Client: The target is a toxin from the Terrabacteria group.

Target sequence: MRGDLYRFKAPTDARGHEQPGGHYAVVVQSDDLPLSTWIIAPTSTGRRAASFRPEIDIAGTKTRVLVEQLTVIDPQRRLGEFVGRLTGSELAAIDTALVAVLGLD

Starting binder: DLIEYSALLINAPRFPPADYEIIKKFVERQLKKIENSKDKSDTSKKAKRILEKLRAILKILIKNQ

Computed backbone of the complex, before any changes:
Amino acid sequence: MRGDLYRFKAPTDARGHEQPGGHYAVVVQSDDLPLSTWIIAPTSTGRRAASFRPEIDIAGTKTRVLVEQLTVIDPQRRLGEFVGRLTGSELAAIDTALVAVLGLD
Amino acid sequence: DLIEYSALLINAPRFPPADYEIIKKFVERQLKKIENSKDKSDTSKKAKRILEKLRAILKILIKNQ
């Protein structure tokens, strides 16, 4: 469902000591289209601020949604736990950024 | 929804081939709804244009798989 938040699964590399706990995926597409893959926007605390990178709150932690980095992922392979949904105001900010990034304004 | 249609168009080459036919059928349904509604708004015209582009790229992707 659009506005759902998932944690990314931890990478399985030889450097397994680095825990990727701060990366989340925001689901962008609606439920109307039953695809095997999902369009998502990733989050980051380390990327610079921009108007098309709305800030959201995940359990008291602020992060940015990298709306310009929409991509397609396999949720069974790439996504872990569901961690919540965007608030109405957060979803509205994401939609405004999507309009701008997709050139719909 | 213009956001959904545009997100599908931009990401079209990234979907697995199994999803191409699902998206194509969705596009055909949405285009039929627009034609049947007789809505002449700028939003409807933009949606139709995006969906037509998406249909064209899916035809190429399906042919080339």

Consultant: All structures and binding outcomes here are computed predictions, not measurements.

Client: The first trial pairs E4→Q in the binder's first helix with K46→R in its third. What happens?

Consultant: The predicted effect is positive, making this the incumbent. Q4 keeps the hydrogen bond to target S30 and removes a negative charge near target D32, plausibly easing repulsion. K46 bonded to the target backbone at L104; R46 bonds at G103 and rests against L104. Binder D1 loses its salt bridge to target R2. Neither substitution can be credited alone.

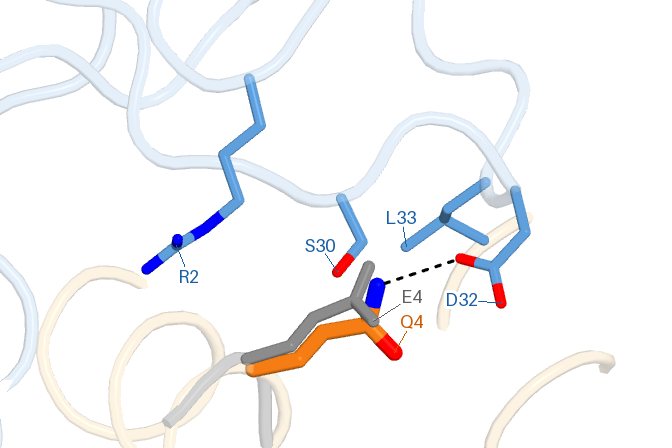
E4→Q near target R2, S30 and D32, with the old side chain gray, the new one orange and target residues blue. In every panel, a dashed line is a polar contact in that particular model; some don't hold up in repeat predictions, and the text doesn't count them.

Client: What about L8→Y, in the first helix?

Consultant: It ranks far lower. L8 lies against target L33, whereas the tyrosine variant cannot be placed reliably. A larger ring with a polar tip may fit this nonpolar spot poorly.

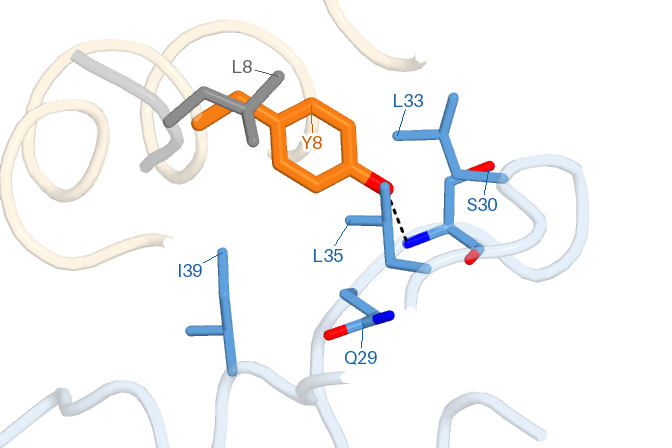
L8→Y beside target L33, L35 and I39.

Client: And L8→E?

Consultant: By the model, this is much less likely to bind, and its placement is uncertain. Glutamate puts a charge where leucine met target L33. Both trials suggest a preference for a moderately sized hydrophobic side chain, and L8 stays.

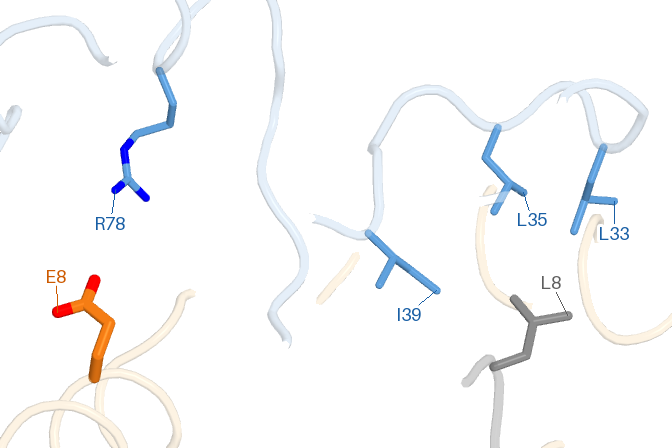
L8→E overlaid on the incumbent's pose, near target L33, L35, I39 and R78.

Client: How does N11→D fare, further along that helix?

Consultant: The predicted effect is strongly negative. N11 touches target V72, and no dependable arrangement emerges with aspartate. The two side chains are similar in shape, so the likely cost is a charge beside a nonpolar surface.

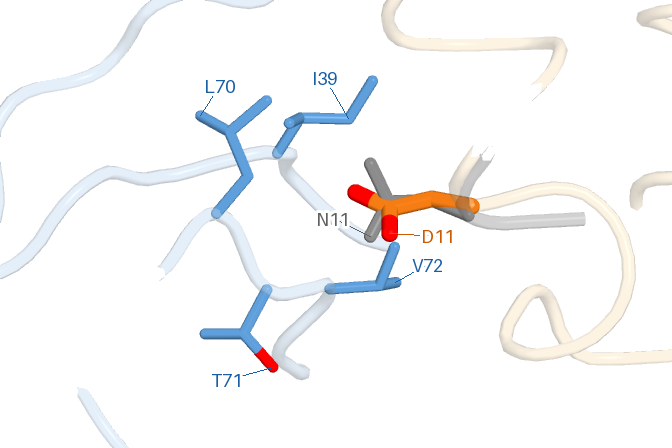
N11→D near target I39, L70 and V72.

Client: What does R14→M do at the end of the first helix?

Consultant: The ranking hardly moves, so the incumbent stays. Methionine keeps arginine's contact with target V72 but loses its hydrogen bond to the backbone of target L70. That bond appears dispensable.

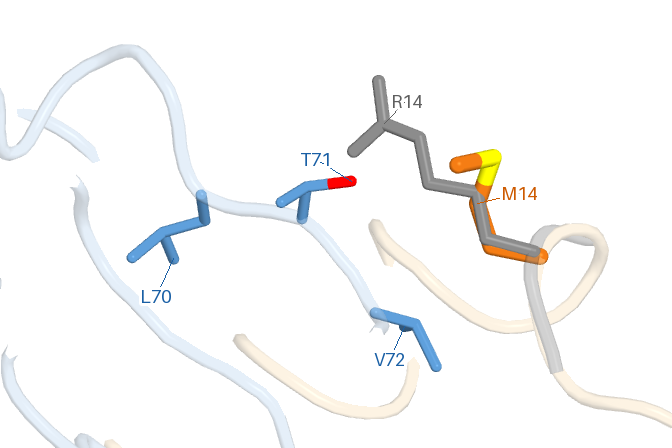
R14→M beside target L70, T71 and V72.

Client: Next come I10→E and R14→Q, with F26→M in the second helix.

Consultant: The modelled interface improves, and all three carry forward. Q14 trades the bond to target L70 for hydrogen bonds to target T71 and the V72 backbone, a role suited to an amide that can both donate and accept. E10 still touches target L102, and M26 still touches target L33. The trial does not separate their contributions.

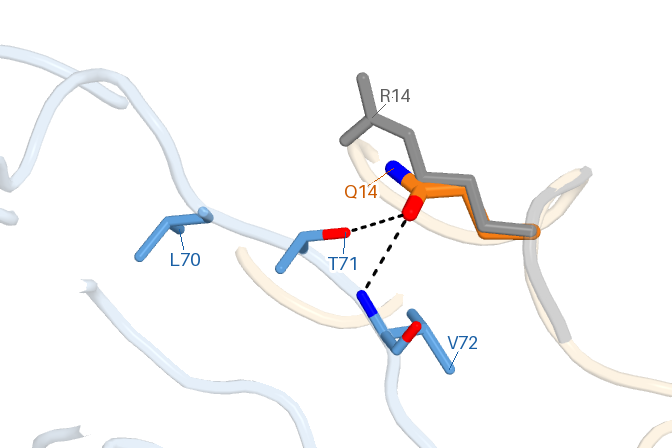
R14→Q with target L70, T71 and V72.

Client: What follows from R46→V?

Consultant: This is expected to be a much weaker binder. In the incumbent, R46 lies against target L104 and hydrogen-bonds to its backbone; valine makes no lasting contact. It is probably too short, and its side chain cannot donate that bond.

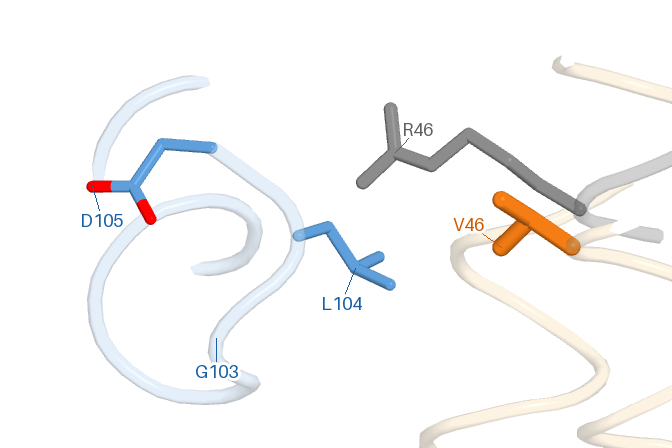
R46→V near target G103, L104 and D105.

Client: Suppose S6→A, in the first helix, comes with M26→F and R46→K?

Consultant: The modelled interface deteriorates sharply. A6 still meets target L102 and L104, and F26 still meets target L33. K46 keeps the backbone bond to L104 but loses arginine's packing there. Elsewhere, binder Q4 and D19 lose bonds to the target backbone at S30 and T37, respectively. These losses may add up, but no single substitution can be blamed.

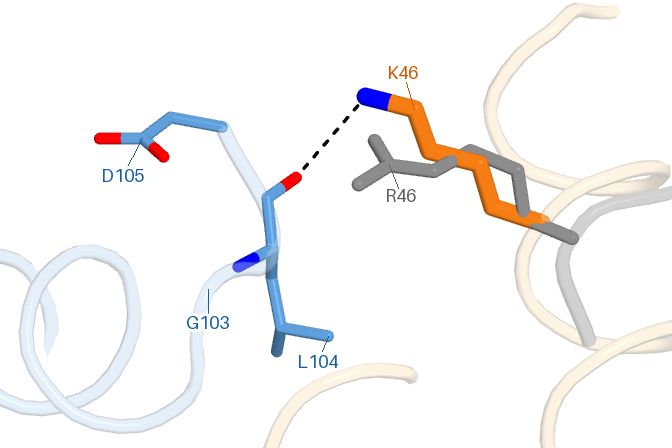
R46→K near target G103, L104 and D105.

Client: How about Q4→L and E10→M, plus I50→L in the third helix?

Consultant: That combination ranks lower. Q4 hydrogen-bonds to the target backbone at V28 and S30 and touches Q29, while leucine holds no stable contact. M10 still meets target L102, and position 50 loses a marginal touch on target L104. Losing the amide's bonds is a plausible cause, though not an isolated one.

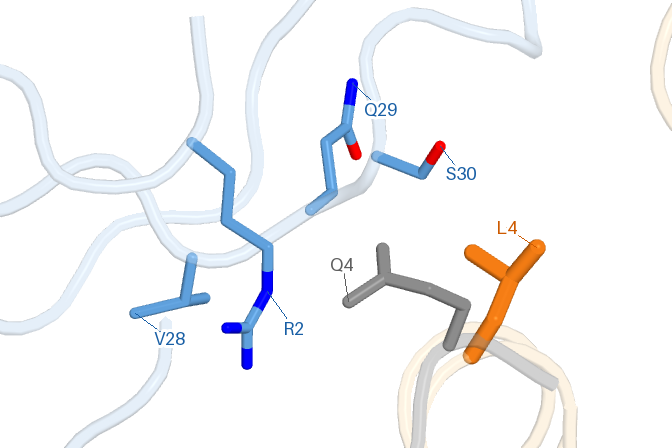
Q4→L beside target V28, Q29 and S30.

Client: What is the result of A7→L, in the first helix?

Consultant: It is expected to be a stronger binder and becomes the incumbent. Alanine only grazes target I39 and L102, whereas leucine settles against both and reaches target V28. Binder N11 also gains contact with I39. The larger side chain seems to fill hydrophobic space that alanine leaves open.

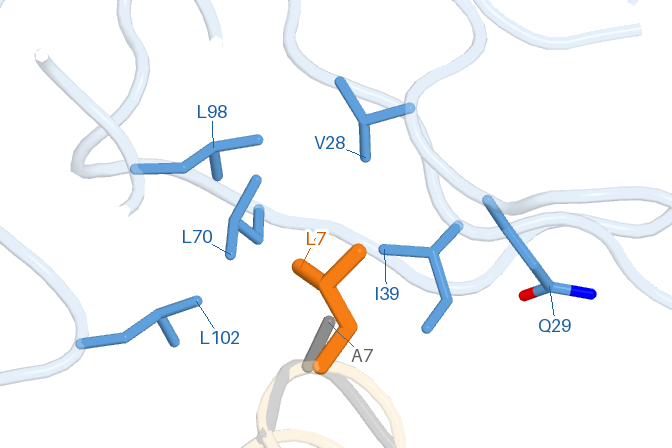
A7→L among target V28, I39, L70 and L102.

Client: And L2→V, near the binder's amino terminus?

Consultant: The predicted effect is neutral, so L2 remains. Valine rests against target L104, which leucine only brushes, but this closer contact apparently adds little.

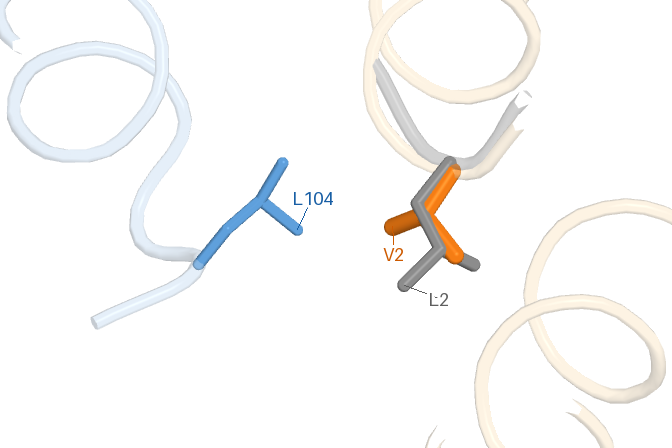
L2→V beside target L104.

Client: What happens with Q4→A, L8→Q and R46→E together?

Consultant: The design ranks far lower, with no trustworthy placement. Alanine cannot make Q4's bonds to target V28 and S30. Glutamine adds polarity where L8 now lightly touches target L33, L35 and I39. Glutamate reverses R46's charge and cannot donate its bond to target L104. Any of these could contribute.

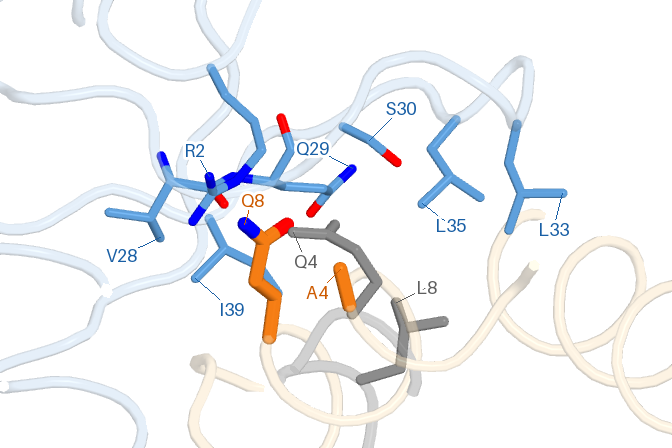
Q4→A and L8→Q overlaid on the incumbent's pose, near target V28, S30, L33 and I39.

Client: What about F15→T, in the loop after the first helix?

Consultant: Binding becomes much less likely, by the model. F15 covers target I39 and V72, and the variant finds no convincing position. Small, polar threonine probably cannot replace the ring on this hydrophobic patch.

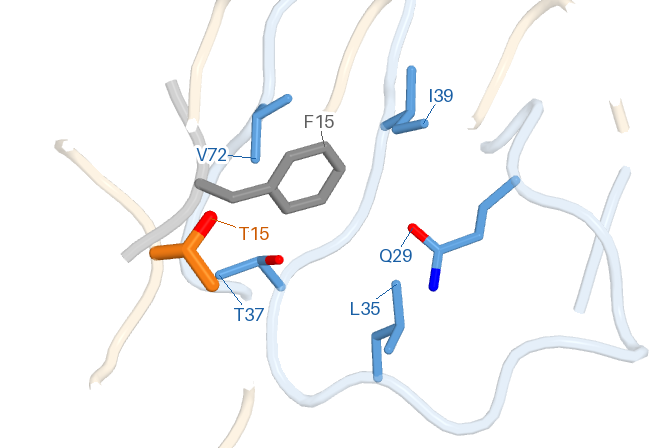
F15→T near target L35, I39 and V72.

Client: How does I3→W do, early in the first helix?

Consultant: The modelled interface deteriorates markedly. I3 fits against D95, L98 and V99 on a target helix; tryptophan keeps only L98 of these and meets target R2. Neighbouring binder Q4 loses its backbone bonds to target V28 and S30 and its contact with Q29, suggesting that the bulky ring disturbs the local fit.

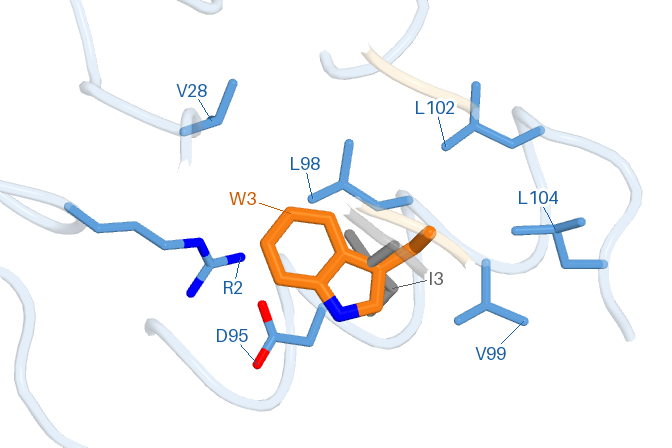
I3→W among target R2, D95, L98 and V99.

Client: What of P13→V, late in the first helix, with Q14→R and M26→F?

Consultant: It ranks about level, and the incumbent stays. Neither residue at position 13 engages the target steadily. R14 bonds to the target backbone at L70 instead of V72, and F26 keeps the contact with target L33. Binder L7 gains target L70, while L33 gains binder L8 and loses binder I22. Positions 14 and 26 seem to tolerate alternatives.

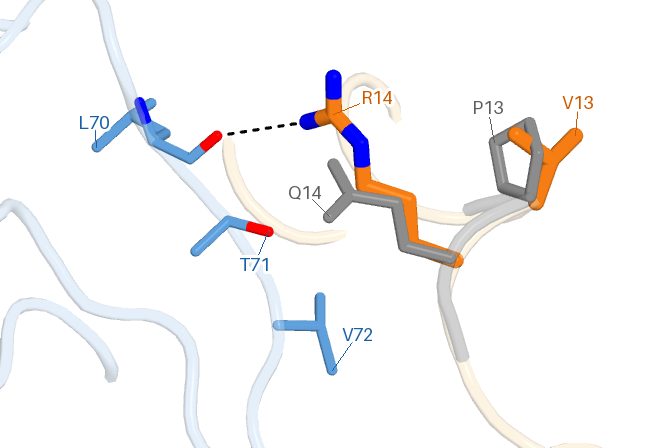
Q14→R and P13→V with target L70, T71 and V72.

Client: And Q4→L and R46→V, with D19→H in the second helix?

Consultant: The predicted effect is heavily negative, leaving the binder's position uncertain. D19 hydrogen-bonds to the side chains and backbone of target S36 and T37, a network histidine may not reproduce. However, R46→V is already damaging alone and Q4→L removes a bonding amide, so histidine's own cost is unknown.

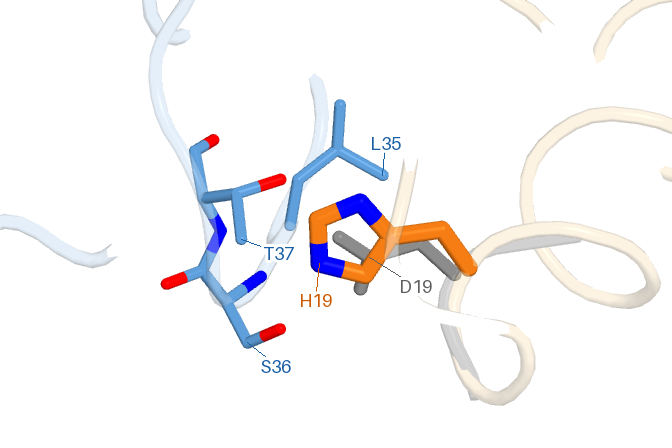
D19→H overlaid on the incumbent's pose, near target L35, S36 and T37.

Client: What does N11→L give?

Consultant: The ranking is essentially unchanged, so N11 stays. Leucine keeps target I39 and V72 and adds L70. Meanwhile, binder I3 loses target D95, and binder Q4 loses its bond to target V28 and contact with Q29. Gains and losses may cancel.

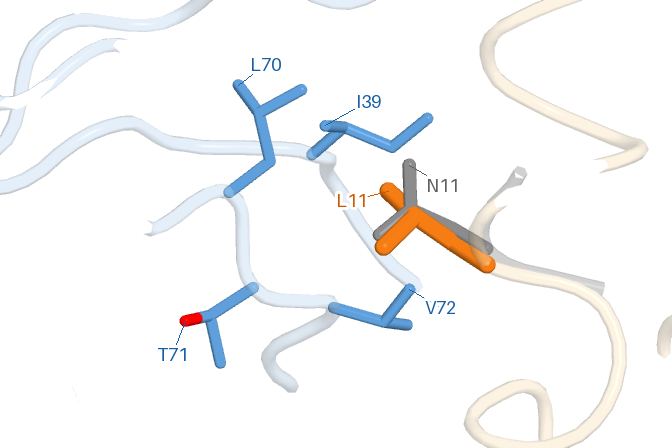
N11→L beside target I39, L70 and V72.

Client: Which design is best overall?

Consultant: The incumbent carrying E4→Q, A7→L, I10→E, R14→Q, F26→M and K46→R. It ranks far higher than the start, and its interface is predicted with confidence.

Final sequence: DLIQYSLLLENAPQFPPADYEIIKKMVERQLKKIENSKDKSDTSKRAKRILEKLRAILKILIKNQ

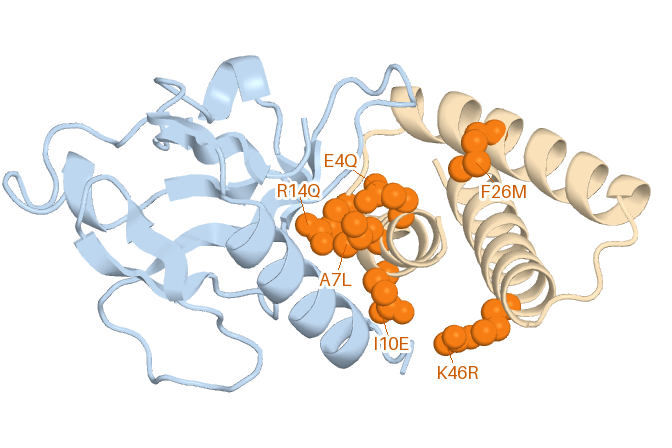
The final complex, with the target pale blue, the binder pale orange and side chains that differ from the start as orange spheres.

Client: So what does this target want from a binder?

Consultant: The predictions favor well-sized hydrophobic side chains: I3 against target L98 and V99, L7 against target V28, I39 and L102, L8 near target L33, and F15 over target I39 and V72. Binder I22, I23 and M26 cover the target loop from L33 to L35.

They also favor hydrogen bonds around that core: a neutral amide at binder position 4 for target V28 and S30, and a long donor, arginine, at 46 for the backbone of target L104. Binder D19 bonds to target S36 and T37, although neither 4 nor 19 is changed alone. Binder positions 2 and 14 look more forgiving, and 11 accepts asparagine or leucine.

The changes to avoid in the binder, by the model, are tryptophan at 3, tyrosine or glutamate at 8, a negative charge at 11, a small polar residue at 15 and a short nonpolar one at 46.